# Nanobody mutations at the surface of a DUF3572 family protein

The surface this nanobody covers is mostly helical, with exposed leucine, methionine and tryptophan side chains bordered by polar groups and a loop near the N-terminus. It belongs to the target, a DUF3572 family protein from Sphingomonadales. All structures and outcomes here reflect a computed view of the interface, with nothing measured in a laboratory.

Target sequence: MTIPIRESSGPEAKTVALMALSWVLQDEDRAQRLLSLTGLEPDHLRHALGDPAVLASILDFLANHERDLLSASEALDLSPDIIVAARNRLAPPPDEM

Starting nanobody: QVQLVESGGGVVQPGRSLRLSCAASGFTGKFNIMGWYRQAPGKQRELVARIIIVIDYANYADSVKGRFTISRDNSKNTMYLQMNSLKPEDTAVYYCAAKVYRSSGGSTTHWGQGTQVTVSS

A model of the two together, with the target as the first chain:
């Protein structure tokens, strides 16, 4: 049975990134790939979750791996469009002057 | 098999507090996301508070920020919602929900039966 659910404004970009992280961390292979590709150390991750650049890196990992993006989308009940938009909102602007 | 049972609802005056509990049974694994939702008469069910378990991160609907706090007792497999400074607009049936990621992909969301909270002057 599916119950209609409304969030006041949809998930904030930070929340989307953290939900995505929870999905990545559930699987050891995905977690290792994230850490390897981003260069993040496990100990640093917990301290860095307030940093938008770190959050964007997590979403970049999904956005650049279509199979993982679609799997995360299904598990989190968030469309791929919402996930990509959150990445874009967290990403640093071009020409970071 | 998995059952979520809410308790702690009731009728209270504005400005008072209530604490809701959600006890889970019939599940031996770990939930990935848990939350509280509410539905007022004639309205769609809406998120109140969510906790992302592995990183212990909570987020809230704008209408309850600063007044409500979600928490968990991992040893009892129980989730709580502390509701302070209650307003008539908080009147609703409150549901707990728990999401588990499936190994085959996707997720399963379990829902409780709901507990009534009524805030009236």
């Amino acid at each position: 049975m599916t119950i209609p659910i409304r969030e006041s404004s949809g998930p904030e970009a930070k929340t989307v990134a953290l939900m995505a992280l929870s999905w990545v961390l559930q699987d050891e292979d995905r977690a290792q790939r994230l850490l390897s590709l981003t260069g993040l150390e496990p100990d640093h991750l917990r301290h860095a979750l307030g940093d938008p650049a770190v959050l964007a890196s997590i979403l970049d990992f999904l956005a650049n791996h279509e199979r993982d993006l679609l799997s995360a989308s299904e598990a989190l009940d968030l469309s791929p469009d919402i996930i990509v938009a959150a990445r874009n909102r967290l990403a640093p602007p071009p020409d970071e002057m | 098999q998995v059952q979520l049972v809410e308790s702690g609802g009731g009728v209270v005056q504005p400005g008072r507090s209530l604490r809701l509990s959600c006890a889970a049974s019939g599940f031996t694994g770990k939930f990935n996301i848990m939350g509280w939702y509410r539905q007022a008469p004639g309205k769609q069910r809406e998120l109140v508070a969510r906790i992302i378990i592995v990183i212990d991160y909570a987020n809230y609907a704008d209408s309850v920020k600063g007044r409500f706090t979600i928490s968990r007792d991992n040893s009892k497999n129980t989730m709580y919602l502390q509701m302070n400074s209650l307003k008539p607009e908080d009147t609703a049936v409150y549901y707990c929900a728990a999401k588990v990621y499936r190994s085959s992909g996707g997720s399963t969301t379990h829902w409780g039966q709901g507990t009534q909270v009524t805030v009236s002057s």

The binder's variable loops (CDR1, CDR2 and CDR3) lie against the helices, while its framework meets the target's N-terminal loop. Each trial is compared with the parent, the best design up to that point.

## Trial 1: N32L, I52T, Y101F

Q: What happens with N32L in CDR1, I52T in CDR2 and Y101F in CDR3?

A: Predicted affinity falls sharply, and the parent stays. Binder Asn32 and Tyr101 hydrogen-bond to target Gln26 and Ser22, respectively, while binder Ile52 rests against target Leu18 and Met19. The mutations remove those hydrogen-bonding groups and make position 52 smaller and more polar. The variant cannot be placed reliably, so its contacts are unknown.

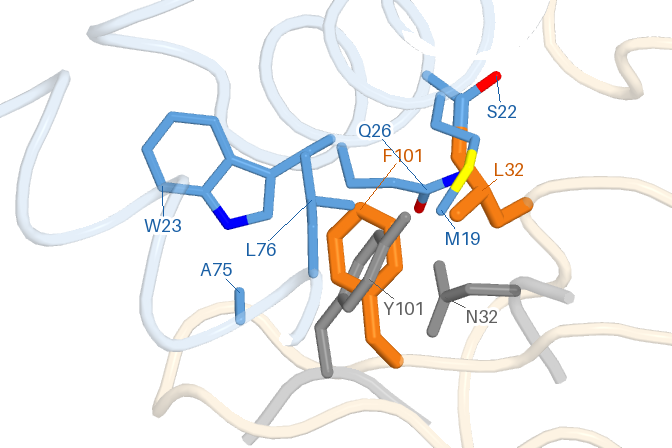
Y101F and N32L, with old side chains in gray, new ones in orange, and target residues including Ser22 and Gln26 in blue. The close-ups each come from a single predicted structure, whose polar contacts are dashed; only those that persist from model to model count as bonds in the text.

## Trial 2: N32Y, Y57S, K99R

Q: How does N32Y fare alongside Y57S in CDR2 and K99R in CDR3?

A: The calculation strongly disfavors the set, which is dropped. In the parent, Tyr57 covers target Lys14 and Leu18, and binder Lys99 forms a salt bridge with target Asp77. No dependable complex emerges, but serine offers little packing surface, arginine reshapes the charged group, and tyrosine may be too bulky at position 32.

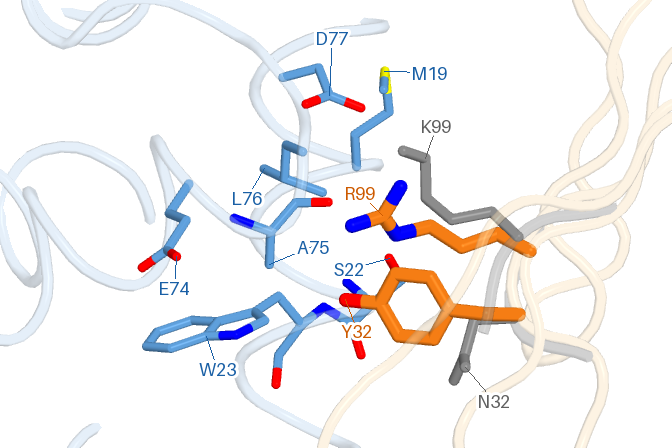
K99R and N32Y, laid onto the parent's pose, with target Ser22, Ala75 and Asp77.

## Trial 3: I33M, Y57V, Y101M

Q: What follows from I33M in CDR1, together with Y57V and Y101M?

A: Predicted affinity rises, and this becomes the parent. Binder Met33 touches target Met19, as isoleucine did. Binder Val57 keeps target Leu18 but no longer reaches Lys14. Binder Met101 gives up the hydrogen bond to target Ser22, yet still lies against Ser22, Trp23, Ala75 and Leu76, and its backbone bonds to target Gln26.

Elsewhere, binder Val54 and Ile55 gain contact with target Leu25 and Leu49, respectively, while binder Arg50 loses its salt bridge to target Glu7. Added hydrophobic packing may outweigh the losses, though no single mutation can be credited.

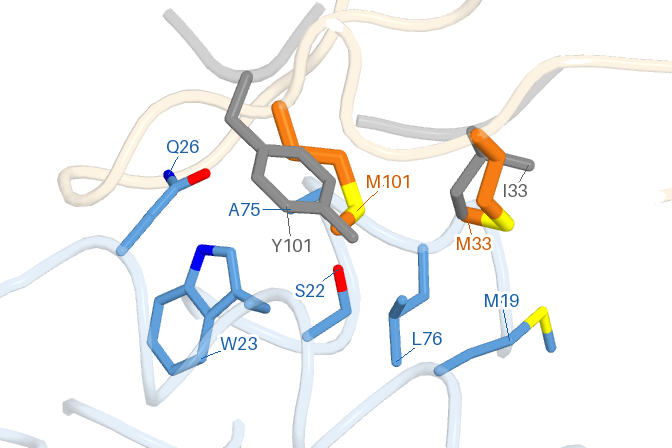
Y101M and I33M with target Met19, Ser22 and Trp23.

## Trial 4: N32L, M101F

Q: What does pairing N32L with M101F do?

A: The result is expected to be a much weaker binder and is set aside. Leucine cannot reproduce the bond from binder Asn32 to target Gln26, and a rigid phenyl ring replaces flexible methionine beside target Trp23. Without a trustworthy structure, the new contacts remain unclear.

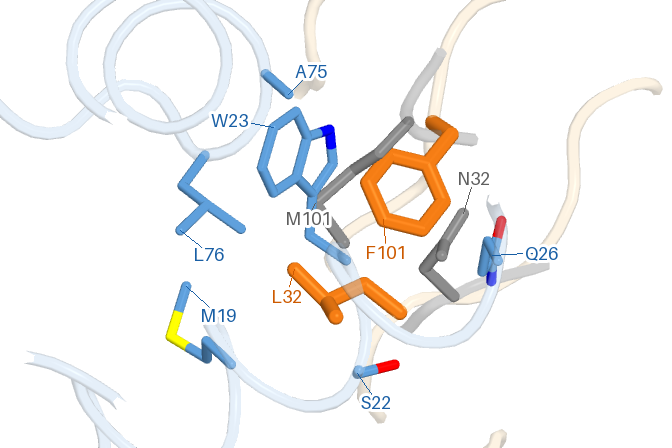
M101F and N32L with target Trp23, Gln26 and Leu76.

## Trial 5: G105K, G106F, S107Y

Q: How does the design respond to G105K, G106F and S107Y in CDR3?

A: There is a large predicted loss, so the parent stands. Its glycines only graze the target around Glu74 and Ala75, and binder Ser107 hydrogen-bonds to the target's Ala75 backbone. The variant's placement is uncertain. Large side chains may crowd this edge or restrict a loop shape that glycine allows.

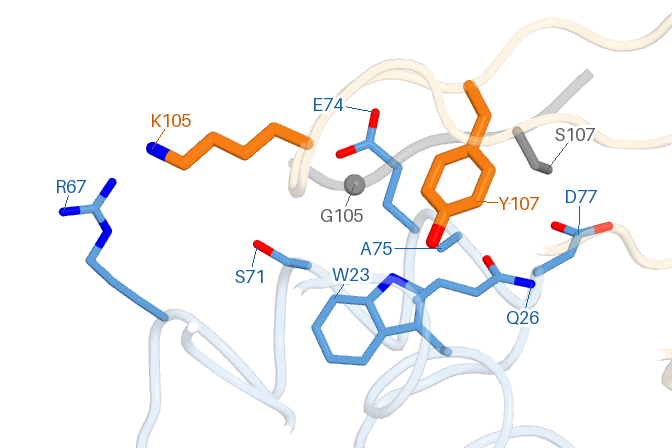
S107Y and G105K with target Ser71, Glu74 and Ala75.

## Trial 6: N32L

Q: What does N32L do alone?

A: It is computed to be highly unfavorable and is not kept. Binder Leu32 leans on target Trp23 in place of the hydrogen bond to Gln26. The nanobody shifts, and its framework Tyr37 and Arg45 lose their respective contacts with target Ile5 and Arg6. The asparagine's amide seems to help position the binder in a way that a similarly sized hydrocarbon cannot.

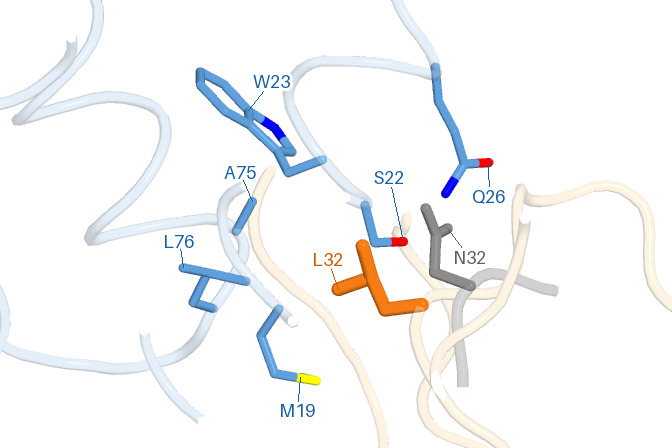
N32L with target Trp23 and Gln26.

## Trial 7: S103I, G106K

Q: What comes of S103I and G106K in CDR3?

A: Predicted affinity falls steeply, and neither is carried forward. Binder Ser103 sits against target Asp27, with its backbone bonded to target Arg30. Isoleucine may suit those charged neighbors poorly, and lysine adds bulk at position 106, but there is no reliable structure to check either idea against.

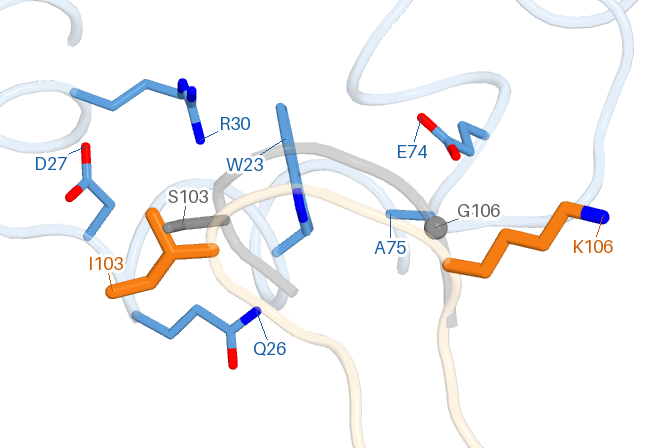
S103I and G106K with target Asp27, Arg30 and Glu74.

## Trial 8: V54H, M101V, R102Y

Q: What about V54H in CDR2 with M101V and R102Y in CDR3?

A: This combination is heavily disfavored by the calculation, leaving the parent in place. Binder Val54 contacts target Ser22 and Leu25, where histidine would be larger and more polar. Valine has less reach than binder Met101. The bond from binder Arg102 to target Trp23 uses the binder's backbone, so it could survive mutation, but the new arrangement is unresolved.

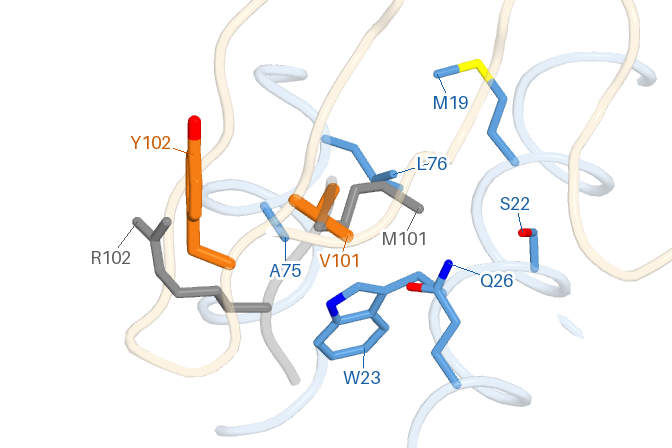
M101V and R102Y with target Ser22, Trp23 and Leu76.

## Trial 9: N59R, G106Y

Q: How do N59R in CDR2 and G106Y affect the design?

A: They bring a large predicted loss and are discarded. Binder Asn59 only brushes target Thr15, and binder Gly106 is similarly peripheral, so lost contacts do not explain the result. No convincing complex is predicted, possibly because the larger side chains lack room.

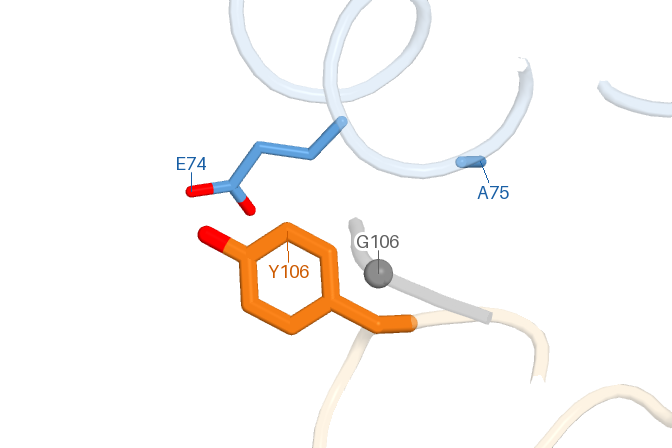
G106Y, laid onto the parent's pose, with target Glu74 and Ala75.

## Trial 10: S103D, S107H

Q: What if CDR3 takes S103D and S107H?

A: A far weaker binder is expected, and the parent is retained. Aspartate could put a negative charge beside target Asp27, while histidine may not fit where binder Ser107 bonds to target Ala75. Both are inferences from the parent, since the variant's position is poorly defined.

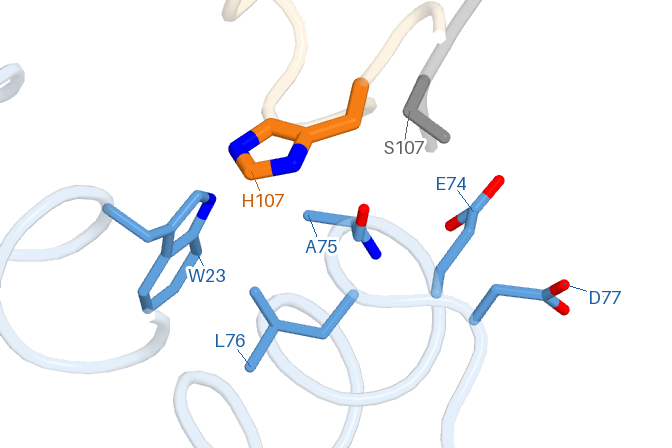
S107H with target Glu74, Ala75 and Asp77.

## Trial 11: I55V, M101Y

Q: Where do I55V in CDR2 and M101Y lead?

A: The pair is favored by the calculation and forms the new parent. Binder Val55, though smaller, keeps the contacts with target Leu18 and Leu49. Binder Tyr101, the starting residue, again hydrogen-bonds to target Ser22 and spreads its ring over Trp23, Gln26, Ala75 and Leu76. This may compensate for the backbone hydrogen bonds lost at binder positions 101 to 103, although valine could also contribute.

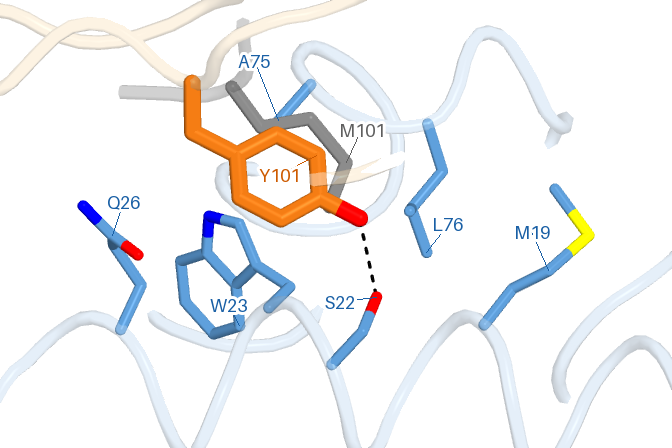
M101Y with target Ser22, Trp23, Ala75 and Leu76.

## Trial 12: F31I, K99R, Y101F

Q: What is the effect of F31I in CDR1 with K99R and Y101F?

A: Predicted affinity falls a long way, so none is adopted. Binder Phe101 still meets target Trp23, Ala75 and Leu76 but has no hydroxyl for Ser22. Binder Arg99 bonds to the target's Leu76 backbone, giving up lysine's links to Ala75 and Asp77. Binder Ile31 makes a backbone bond to target Gln26, where phenylalanine had no lasting contact, and binder Asn32 switches from target Gln26 to Ser22. The rearranged polar network appears to be a poor substitute.

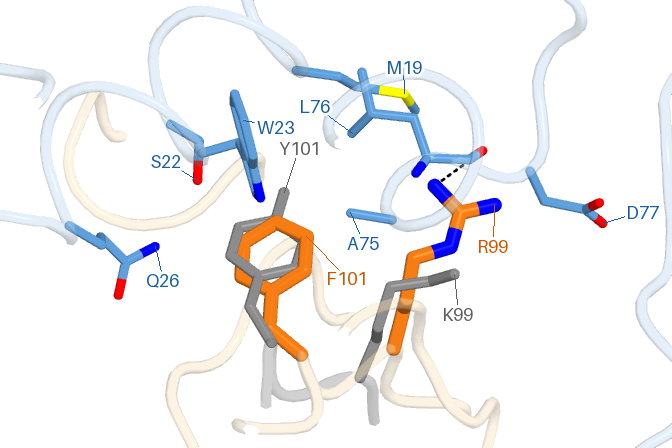
Y101F and K99R with target Ser22, Leu76 and Asp77.

## Trial 13: I52V

Q: How does I52V, a difference of one carbon, compare with the parent?

A: It is computed to be very unfavorable, and isoleucine stays. Binder Val52 retains target Leu18 but falls short of Met19. Farther away, binder Lys99 and Tyr101 lose their respective hydrogen bonds to target Ala75 and Ser22. Despite some new contacts, this suggests that filling the hydrophobic patch also helps seat CDR3.

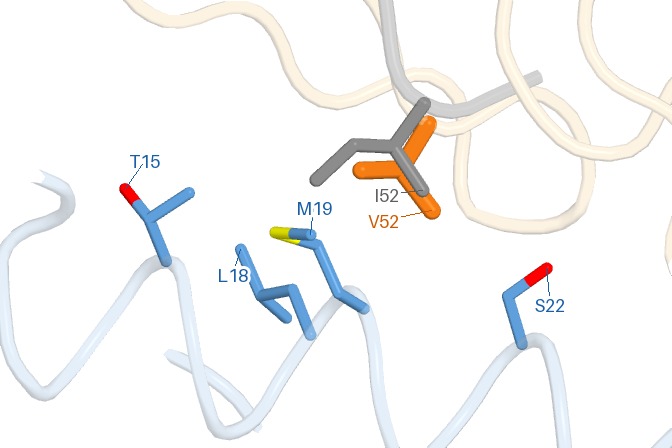
I52V with target Leu18 and Met19.

## Trial 14: Y101D, S107N

Q: What do Y101D and S107N produce?

A: The outcome is a large predicted loss, and the parent carries on. Aspartate puts a short, charged side chain where the binder's ring covered target Trp23 and Leu76, and burying an unpaired charge is generally costly. Asparagine may also disturb the bond to target Ala75. The new contacts cannot be modelled with confidence.

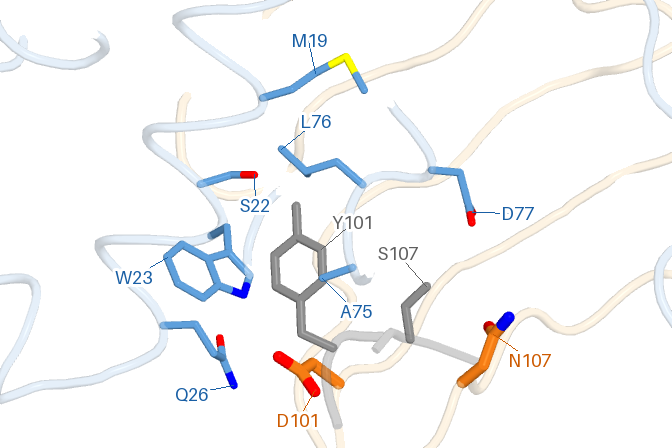
Y101D and S107N, laid onto the parent's pose, with target Trp23, Ala75 and Leu76.

## Trial 15: R50L, G106L

Q: How do R50L in CDR2 and G106L fare together?

A: The calculation strongly disfavors the pair, and it is dropped. In this parent, Arg50 again forms a salt bridge with target Glu7, which leucine trades for contact with target Met19. Binder Leu106 presses on target Glu74, which glycine only skimmed. The nanobody moves, separating its Ile52 from target Met19 and its Val55 from target Leu18, so the new packing seems to come at the expense of the old.

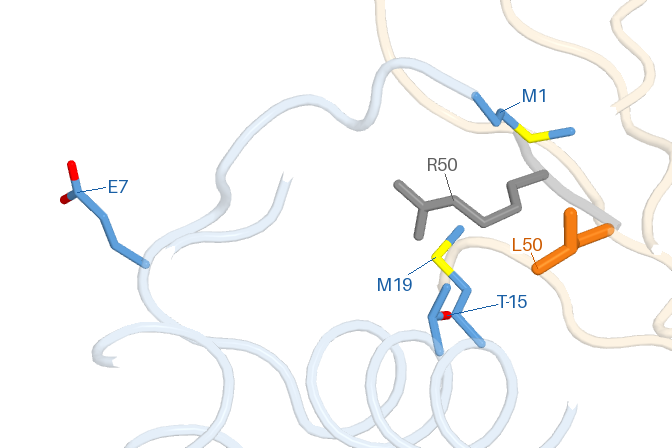
R50L with target Glu7 and Met19.

## Trial 16: N32S, R50Y, Y101N

Q: What results from N32S, R50Y and Y101N?

A: The variant is expected to bind much more weakly and is not kept. Serine may be too short to reach target Gln26, tyrosine has no charge to pair with target Glu7, and asparagine lacks a ring to cover target Trp23. No clear binding geometry emerges, and the effects cannot be separated.

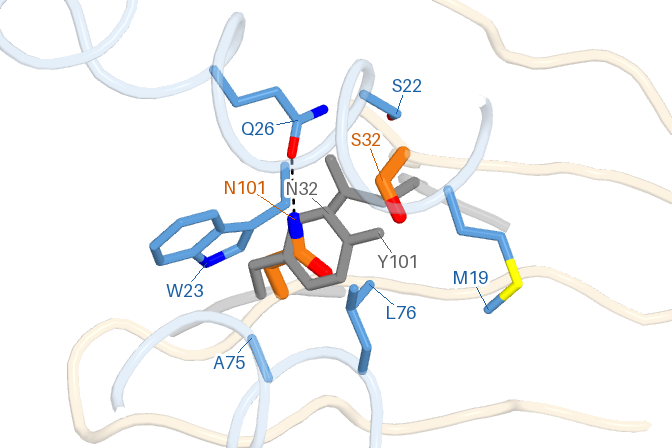
Y101N and N32S with target Ser22, Trp23 and Gln26.

## Trial 17: V57Y

Q: What does V57Y do by itself?

A: It gives a predicted gain, and the variant becomes the parent. Binder Val57 touched only target Leu18, whereas tyrosine, the starting residue, spans target Lys14, Thr15 and Leu18. The broad ring probably buries more of this helix, including the nonpolar parts of lysine and threonine. A salt bridge also appears between binder Glu46 and target Arg6.

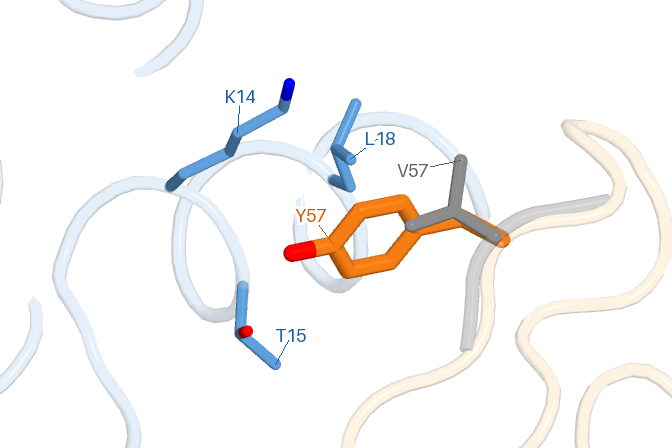
V57Y with target Lys14, Thr15 and Leu18.

## Trial 18: N32R, R50L, Y57H

Q: What happens when N32R, R50L and Y57H are combined?

A: Predicted affinity falls markedly, and the parent stays. Binder Arg32 loses the hydrogen bond to target Gln26. Binder Leu50 hardly meets the target, whereas arginine lay against target Met19 in this parent. Binder His57 keeps target Leu18 but exchanges Lys14 and Thr15 for Leu49. The nanobody shifts and loses framework contacts with target Ile3, Ile5 and Arg6, which may add to the cost.

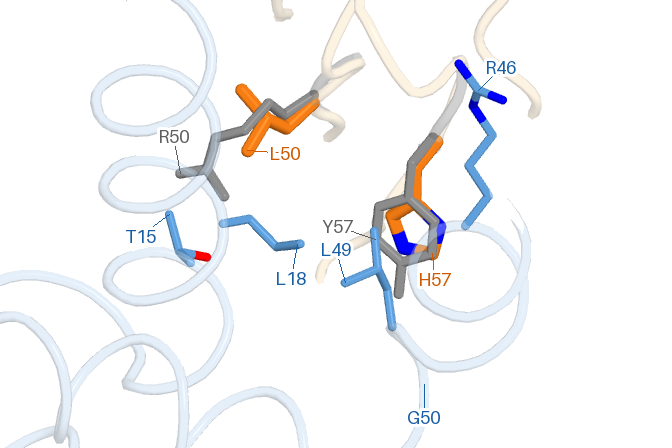
Y57H and R50L, with the parent laid onto the new pose, near target Thr15, Leu18 and Leu49.

## The resulting design

The best design is that of trial 17. It differs from the start only by I33M and I55V, yet is expected to be a far stronger binder. Neither mutation is tested alone, and their modest contact changes do not fully explain the difference.

Final sequence: QVQLVESGGGVVQPGRSLRLSCAASGFTGKFNMMGWYRQAPGKQRELVARIIIVVDYANYADSVKGRFTISRDNSKNTMYLQMNSLKPEDTAVYYCAAKVYRSSGGSTTHWGQGTQVTVSS

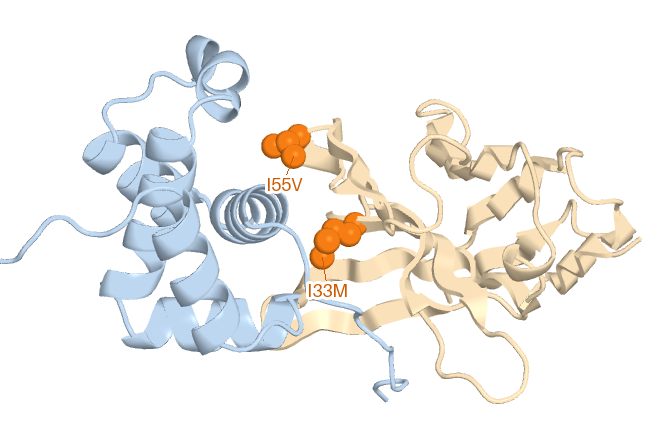
The final complex, with the target in pale blue, the binder in pale orange, and the I33M and I55V side chains as orange spheres.

## What this target wants from a binder

The predictions favor close hydrophobic coverage of the target helix around Leu18 and Met19. The clearest evidence is for binder Ile52 and Tyr57, each preferred to valine in a single mutation. Binder Met33 and Val55 are favored as a pair, with Val54 packing nearby.

Around that patch, they favor well-placed polar groups: binder Asn32 for target Gln26, binder Lys99 for target Asp77, and binder Ser107 for the target's Ala75 backbone. Of these, only Asn32 is tested alone. Binder Tyr101 combines packing with a hydrogen bond to target Ser22, although methionine there also appears in a favored variant. Framework Tyr37, Arg45 and Trp111, never mutated, hold the target's N-terminal loop.

The predictions argue against leucine at binder position 32 and against shortening Ile52 to valine. More tentatively, because these mutations come in groups, they disfavor replacing binder Arg50, placing phenylalanine or a short side chain at position 101, and adding bulk at positions 105 to 107.